Designing a minibinder against a DinB family protein

The target was a DinB family protein from a Thorarchaeota archaeon.

Target sequence: MVTIASVLLDGFTHEAKQVRVVIEATQGVDPKFQAKQGMRTLVQLSNHLAQSPQMDLAVLLGEIAKPEQAQAMEKKLNRDSLPDILKVFDQGVDSVSKYVKKLTDKEILDPKVKPFYEQGPPKRWVDYLQELTTHMAMHKMQLWMYLKLAGKQVDMMTYYGVKH

Starting binder sequence: MSEKELLKKMLRDMLNFTENMKKISNGKIVNIKFAAELIDKEDGKFGVFVSFIVVDDEIKVEEIREEMKRQLRELGIELIGEIEVIEI

Modelled complex:
């Protein structure tokens, strides 16, 4: 049976597969590369992208209720190696998938979600879950461009999750 | 201006930018994506990565790139690398 959660999850997991390929493509590239002085290094951006599913979920669940808690979780999730960064990403994708899979159409449309940064009234899960996918896609584009600027041979096939 | 206020301004400017580019192209530019980082906290300067999809073969891609660059300069936002174009 097609549910709102299943449609959103299909989009999320589809994007996550593409994101994973772009993170893998950082293999062998200088982890300290910066596209511009003052920007994240390659390893910092990779960590930020890899953490985003888990961090976004934790904020929506109220487990992160203020910026200091977000900073603390980010520090705990930082990794130095590509295999460990990918493990953090996979764990976050799994956590989002397990949580969203259980939402009924009634629950996903019920306006009871209020992350700490939300100034207005509570919104629906459907209003925020689309943003998890968009957030990954934005940083995927950023990371892919980092790789091009660093001299890595990547193309649109890589961007869309096709390994060469 | 606080970092939060700088971020709000940048997001508003970038959203207006994407709407302007959609209008100029008569809707033939779709899927405009950007990722931005604060690169100078004292001056409140952002660097941005931009990509877009073109759905019409008749669009002059380089003219669009130049207009995008012009608008970003007007906003005081620094373009990082090239504006990436996806043609279908």
């Amino acid at each position: 049976m097609v549910t709102i959660a299943s449609v959103l999850l299909d989009g999320f997991t589809h994007e996550a597969k593409q994101v994973r390929v772009v993170i893998e493509a950082t293999q062998g590239v200088d982890p300290k590369f910066q596209a511009k002085q003052g920007m994240r290094t390659l390893v910092q951006l990779s960590n930020h992208l890899a953490q985003s599913p888990q961090m976004d979920l934790a904020v929506l669940l109220g487990e992160i209720a203020k910026p200091e808690q977000a900073q603390a979780m980010e520090k705990k999730l930082n990794r130095d190696s590509l295999p460990d960064i990918l493990k953090v990403f996979d764990q976050g994708v799994d956590s989002v998938s397990k949580y969203v899979k259980k939402l009924t159409d009634k629950e996903i449309l019920d306006p009871k979600v209020k992350p700490f940064y939300e100034q207005g009234p509570p919104k629906r899960w459907v209003d925020y879950l689309q943003e998890l996918t968009t957030h990954m896609a934005m940083h995927k584009m950023q990371l892919w461009m980092y790789l091009k600027l660093a001299g890595k041979q990547v193309d649109m096939m890589t961007y869309y999750g096709v390994k060469h | 201006m606080s970092e939060k206020e700088l971020l709000k301004k940048m997001l508003r400017d970038m959203l207006n930018f994407t709407e302007n580019m959609k209008k100029i192209s008569n809707g033939k530019i779709v899927n405009i994506k950007f990722a931005a980082e604060l690169i100078d906290k004292e001056d409140g300067k952002f660097g941005v990565f931009v990509s877009f999809i073109v759905v019409d073969d008749e669009i002059k891609v380089e003219e669009i790139r130049e207009e995008m660059k012009r608008q970003l300069r007007e906003l005081g936002i620094e373009l990082i690398g090239e504006i990436e174009v996806i043609e279908i």

All structures and binding effects described here were predicted by computer, and none was measured.

1. The starting design, as the first template, received L38→R, I39→L, E82→M and E84→I. Binder I39 had rested against target K36 and M39, while E84 lay on target W144 and M145 and formed a salt bridge with K148. L38 and E82 only grazed target G38 and M145, respectively. This variant was predicted to bind far more loosely, and it could not be placed reliably on the target. Losing the charge that paired with K148 may have contributed, but the four replacements could not be separated.

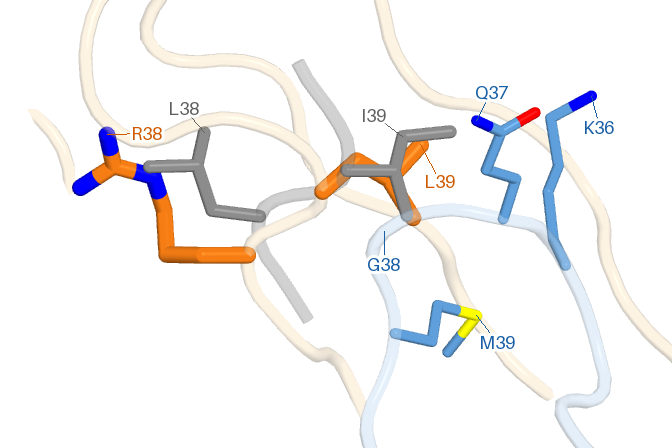
Binder I39→L and L38→R beside target K36, Q37, G38 and M39, with old side chains gray, new ones orange and target residues blue. In every panel, a dashed line is a polar contact in that particular model; only those that persist from model to model count as bonds in the text.

2. F34→Y altered a residue on the binder's first strand that only brushed target M138 and M141. Placed in the template, it shifted predicted binding unfavorably. The tyrosine brushed the same methionines, so the contacts did not explain the loss.

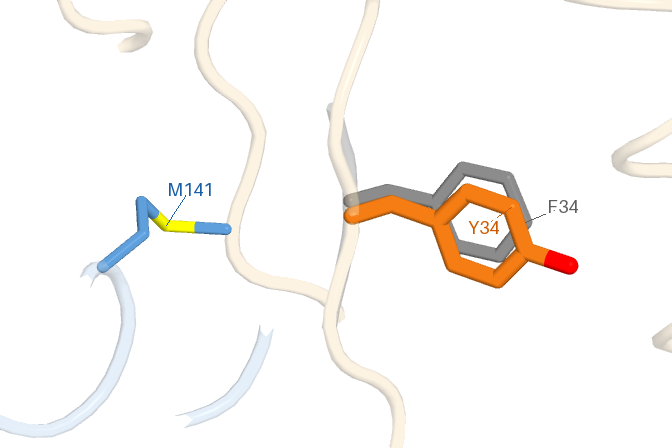
Binder F34→Y near target M141.

3. K33→R, E37→Q, F49→V and I80→E came together. Binder E37 had lain against target M39 and R40, forming a salt bridge with R40 and hydrogen bonds to its backbone and to Q142. F49 sat among target A35, M39, M141, Q142, M145 and Y146. I80 touched target K36 and M39, and K33 skimmed A137, M141 and Y159. Adding these replacements was expected to make binding much weaker, and no dependable complex emerged. Glutamine cannot form a salt bridge and valine fills much less space than phenylalanine, so two central contacts may have suffered at once.

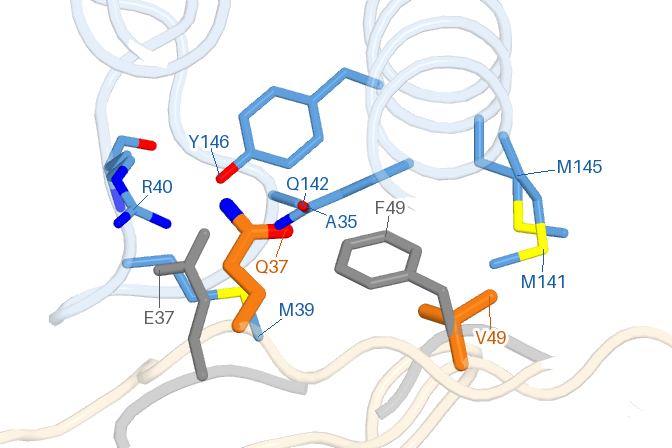
Binder F49→V and E37→Q, laid onto the template's pose, with target M39, R40, M141, Q142, M145 and Y146.

4. I86→L changed a loop residue near the binder's C-terminus that had leaned on target M156 and Y160. The variant was predicted to bind better and became the template. Leucine kept M156 and exchanged Y160 for W144 and Y159, while binder E84 added close packing to its salt bridge with target K148. Leucine branches one carbon farther from the backbone than isoleucine, which probably helped it reach into this largely aromatic patch.

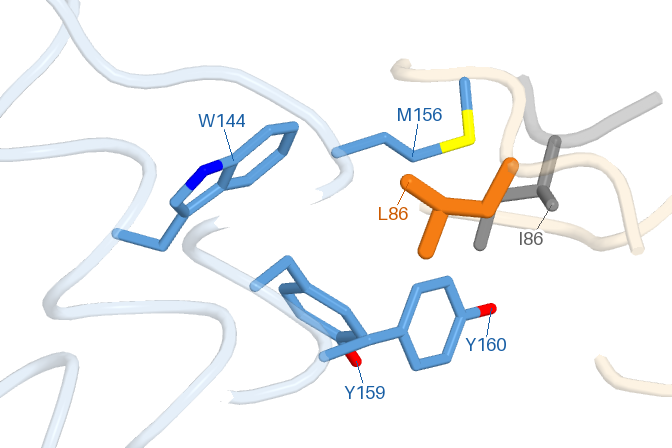
Binder I86→L among target W144, M156, Y159 and Y160.

5. This trial combined I39→L, F49→Y, I53→V and E78→K. Binder I39 had contacted target K36 and M39, F49 occupied the pocket around target M141 and M145, I53 grazed target Y160, and E78 formed a salt bridge with target K36. With these replacements, the modelled grip was far worse, and the binder's position was uncertain. A lysine facing K36 would turn attraction into repulsion, and the tyrosine hydroxyl might have crowded the pocket, though neither was tested alone.

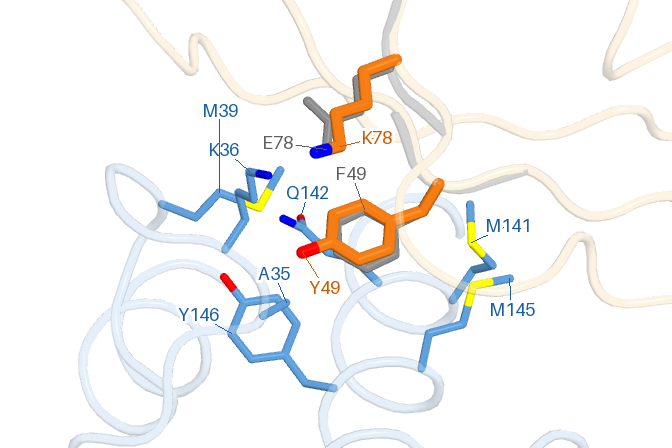
Binder F49→Y and E78→K, laid onto the template's pose, with target K36, M39, M141, Q142, M145 and Y146.

6. K33→I, E84→D and V85→W were applied together. Binder E84 had lain along target W144, M145 and K148, pairing with the lysine. K33 only skimmed target A137, M141 and Y159, and V85 brushed target M156. Against the template, the variant lost heavily on predicted affinity and gave no trustworthy pose. Aspartate keeps the charge but is a carbon shorter, so it may have fallen short of K148. The bulky tryptophan was another possible cause.

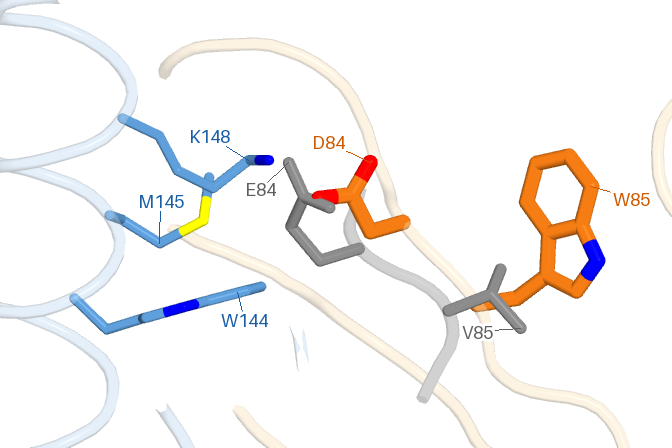
Binder E84→D and V85→W beside target W144, M145 and K148.

7. The replacements were F34→M, A35→G and F49→M. Binder F34 had grazed target M138 and M141, binder A35 sat against target Q142, and F49 filled its pocket. The variant was predicted to bind more loosely. Binder M49 kept target Q142, M145 and Y146 but lost A35, M39 and M141, while binder G35 and M34 made only glancing contact. Binder K4 and K33 gained target Y117 and Y159, respectively, but E84 and L86 came off target W144, and L86 also left Y159. A flexible methionine probably filled the pocket less completely than the ring, and glycine may have loosened the strand.

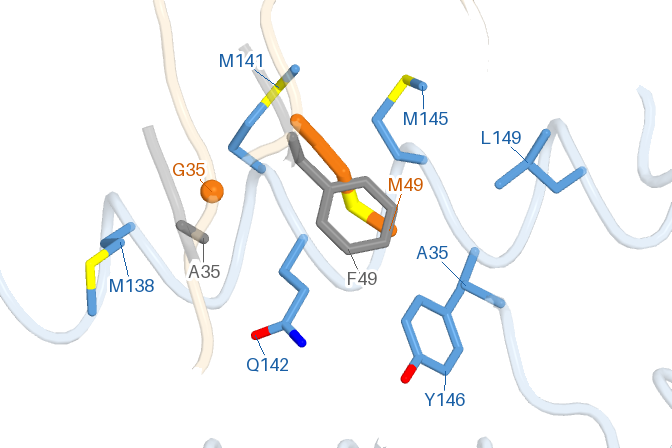
Binder F49→M and A35→G with target M138, M141, Q142, M145 and Y146.

8. A35→I, E37→Q, E82→L and E87→K came next. Binder A35 had touched target Q142, and E37 held its polar contacts with target R40 and Q142. E82 brushed target M145, and E87 brushed M156 and Y160. Placed in the template, the set shifted computed binding sharply for the worse, leaving no convincing complex. The charge opposite R40 was gone again, and isoleucine may have been too large for the space that alanine occupied.

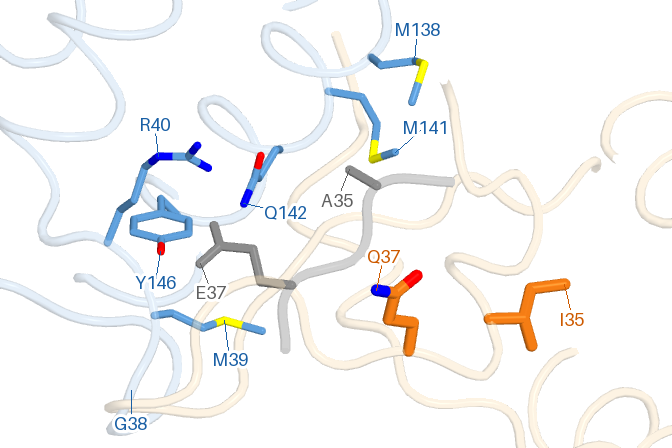
Binder E37→Q and A35→I, laid onto the template's pose, with target M39, R40, M138, M141 and Q142.

9. This trial brought together F34→Y, I80→V, E87→N and I88→P. Binder I80 had rested on target K36 and M39, and I88 had no lasting contact. F34 grazed target M138 and M141, and E87 grazed M156 and Y160. Adding the four was predicted to make binding tighter, and all were carried forward. V80 met target A35 and M39, P88 settled against target Y160, and the backbone of binder L86 gained a hydrogen bond to Y160. Y34 and N87 remained peripheral. Proline restricts the backbone and sits well against aromatic rings, so it may have steadied the tail, although no replacement could be credited individually. F34→Y, unfavorable alone earlier, may simply have ridden along.

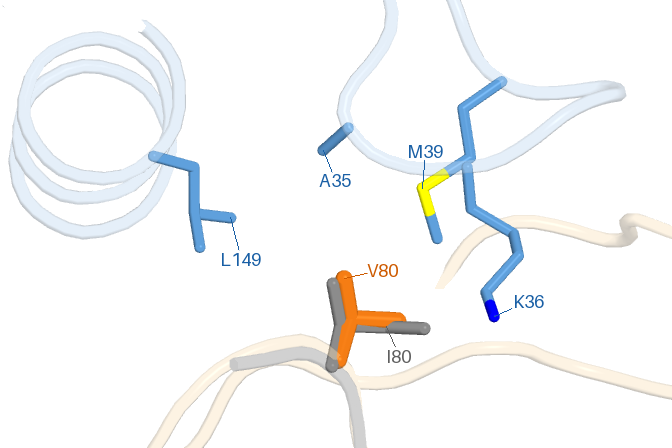
Binder I80→V near target A35, K36, M39 and L149.

10. L11→K, T18→V and K33→L were made together. L11 and T18, in the binder's first helix, had no persistent target contact, and K33 had only skimmed target A137, M141 and Y159. The variant was predicted to bind better and became the template. L33 now nestled against target A137, M138 and M141, while K11 and V18 still made no steady contact. Leucine plausibly suited this nonpolar patch better than a charged lysine, but the helix replacements could also have acted through the binder's fold.

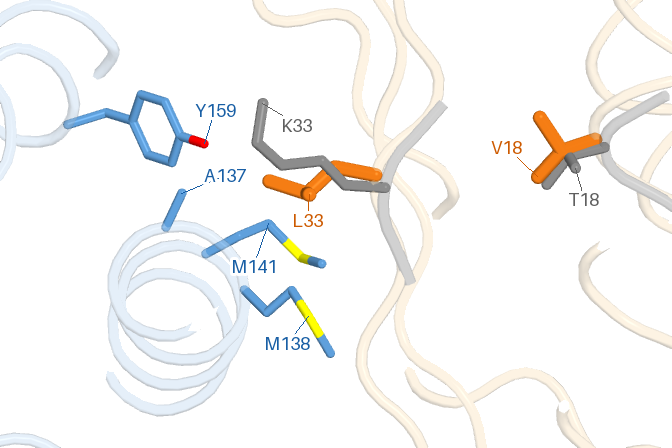
Binder K33→L and T18→V, with target A137, M138, M141 and Y159.

11. The next set was L33→Y, E37→T and L38→K. Binder L33 had covered target A137, M138 and M141, E37 was bonded to target R40 and Q142, and L38 grazed target G38. With these replacements, the predicted grip was much worse. Y33 merely brushed M141, K38 made no lasting contact, and T37 kept target M39 but none of the polar bonds. Binder I39 lost target M39 and F49 lost M141, although binder D40 and E84 gained packing against target G38 and K148, respectively. Short, neutral threonine apparently could not stand in for glutamate, and tyrosine seemed a poor fit for the leucine's patch.

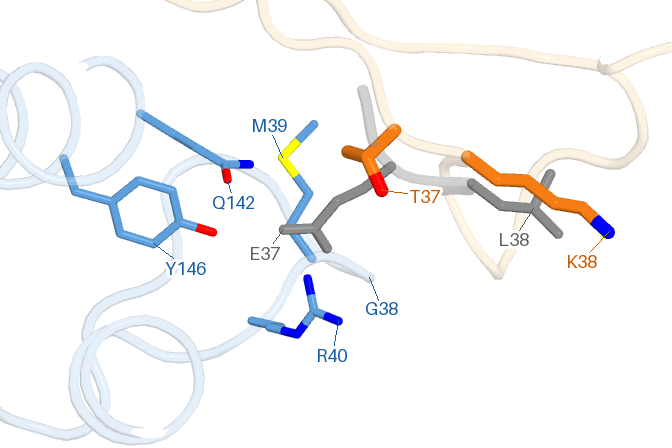
Binder E37→T and L38→K beside target G38, M39, R40, Q142 and Y146.

12. E37→L was combined with G47→A and V50→S. Binder E37 had engaged target M39, R40 and Q142. On the second strand, G47 lightly touched target M39, and V50 lightly touched M141 and M145. Against the template, the variant lost badly on computed affinity, with no well-defined binding position. Leucine offers neither a charge nor side-chain hydrogen bonds to R40 and Q142, and exchanging valine for serine may also have weakened the binder's sheet.

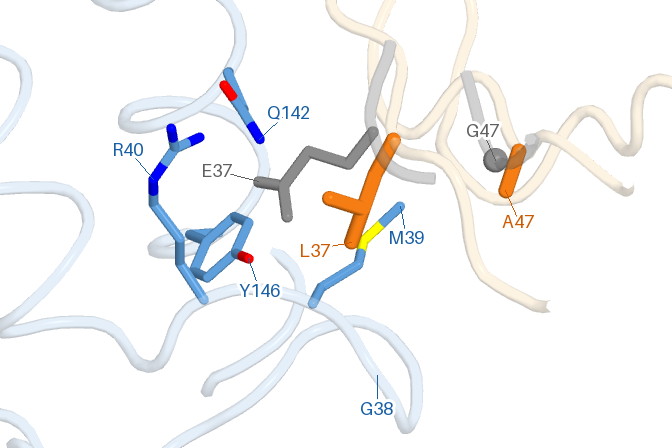
Binder E37→L and G47→A, laid onto the template's pose, with target G38, M39, R40, Q142 and Y146.

13. This trial introduced L38→N, F49→W and P88→W. Binder L38 had grazed target G38, F49 was seated in its pocket, and P88 lay against target Y160. The variant was predicted to bind far more loosely and could not be positioned with confidence. Tryptophan may have overfilled a pocket suited to phenylalanine, although losing the terminal proline could also have mattered.

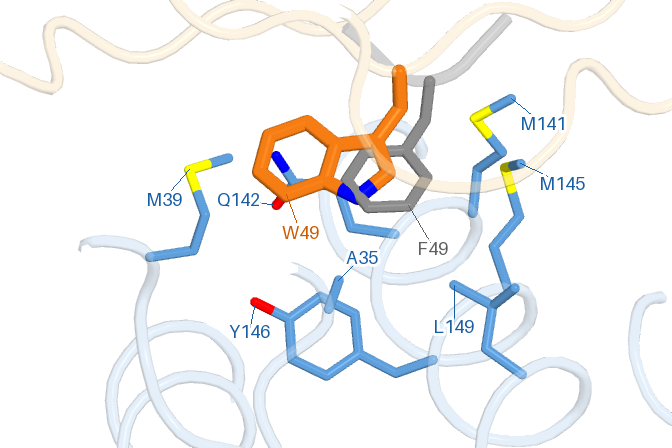
Binder F49→W among target A35, M39, M141, Q142, M145, Y146 and L149.

14. The replacements were Y34→V, I39→L, V48→I and E84→R. Binder Y34 had brushed target M138 and M141, V48 brushed target M39, and I39 rested on K36 and M39. E84 lay on target W144 and M145 and paired with K148. Placed in the template, these changes shifted predicted binding very unfavorably and left the pose unresolved. The likeliest culprit was the arginine, which would bring a positive charge up to K148.

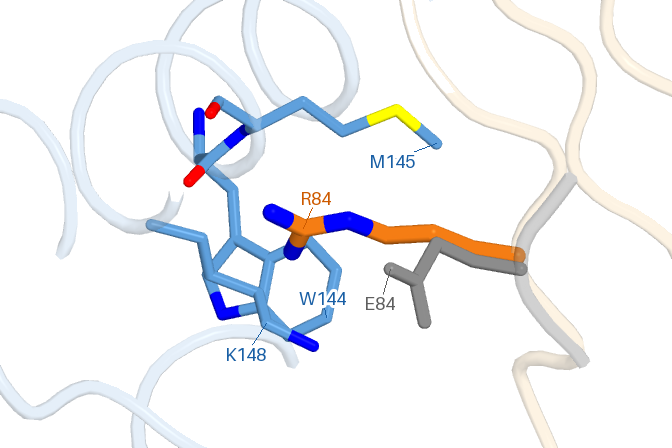
Binder E84→R, laid onto the template's pose, with target W144, M145 and K148.

15. E37→I, L38→Y, G47→N and G81→Y were tried together. Binder E37 had bonded to target R40 and Q142, while L38, G47 and G81 only grazed target G38, M39 and L149, respectively. Adding the set was expected to weaken binding greatly, and no reliable complex resulted. Isoleucine could not supply the glutamate's polar bonds, and side chains at the two glycine positions may have caused crowding or backbone strain.

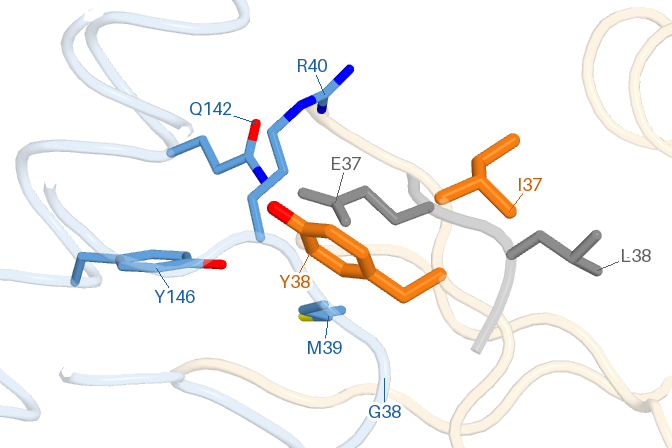
Binder E37→I and L38→Y, laid onto the template's pose, with target G38, M39, R40, Q142 and Y146.

16. This trial combined L33→F, Y34→N and E37→L. Binder L33 had sat on target A137, M138 and M141, Y34 skimmed those methionines, and E37 engaged target M39, R40 and Q142. The variant was predicted to bind far worse, and its placement was doubtful. Losing the glutamate was again a plausible cause, perhaps compounded by a rigid ring at binder position 33.

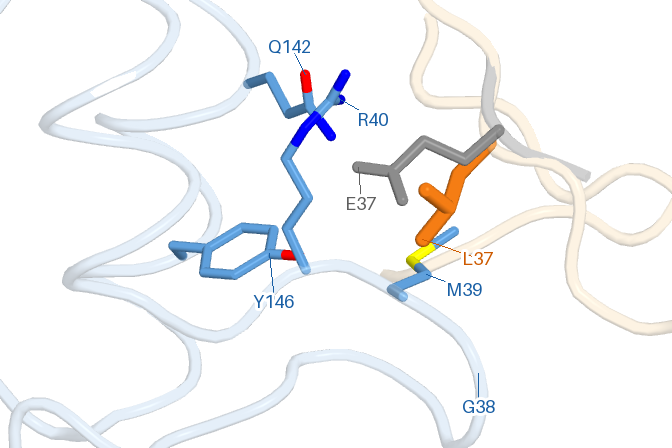
Binder E37→L, laid onto the template's pose, with target G38, M39, R40, Q142 and Y146.

17. I39→L was made alone, at a binder residue that had rested against target K36 and M39. With it, the modelled grip was about the same, and the template was retained. Leucine kept both contacts, suggesting that either branched side chain suited this spot. The large predicted losses in trials 1, 5 and 14 therefore probably came from the replacements that accompanied it.

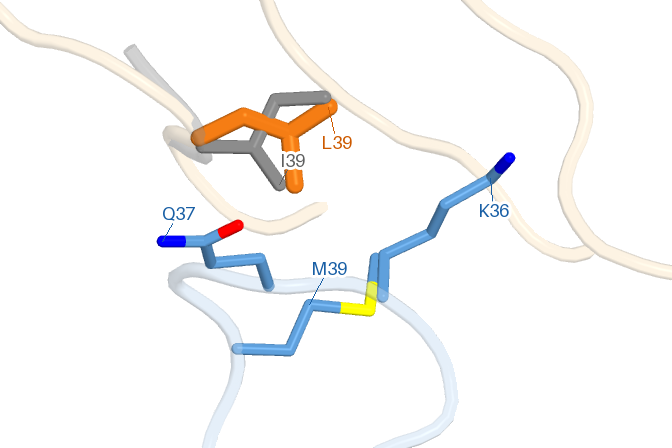
Binder I39→L beside target K36, Q37 and M39.

The best design overall came from trial 10 and carried L11→K, T18→V, K33→L, F34→Y, I80→V, I86→L, E87→N and I88→P. It was predicted to bind far better than the starting design, with a confidently modelled interface.

Final binder sequence: MSEKELLKKMKRDMLNFVENMKKISNGKIVNILYAAELIDKEDGKFGVFVSFIVVDDEIKVEEIREEMKRQLRELGIELVGEIEVLNP

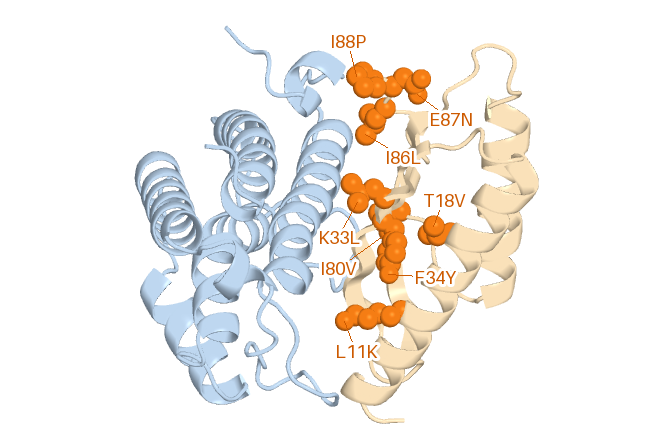
The whole final complex, with the target pale blue, the binder pale orange and side chains that differ from the start shown as orange spheres.

The predictions favored a binder that covered the target's methionine-rich helical surface with closely fitting nonpolar side chains and met its basic residues with glutamates. At the center, binder F49 filled the pocket formed by target A35, M39, M141, Q142, M145 and Y146, flanked by binder A35 against target Q142 and S51 against M141. Binder E37 paired with target R40 and hydrogen-bonded to Q142, E84 paired with K148, and E78 with K36. Every variant that replaced F49 or one of these glutamates fared worse in the predictions, though always with other replacements present.

Around that core, the favored residues were leucine at binder position 33 for target A137, M138 and M141, isoleucine or leucine at 39 for target K36 and M39, and valine at 80 beside the same target loop. In the tail, leucine at 86 for target W144, M156 and Y159 was the only predicted gain isolated by a single replacement, and the best design paired it with proline at 88 against target Y160. The predictions argued against neutralizing, shortening or reversing the charge of the glutamates, against side chains smaller or larger than phenylalanine at binder position 49, and against aromatic rings at 33.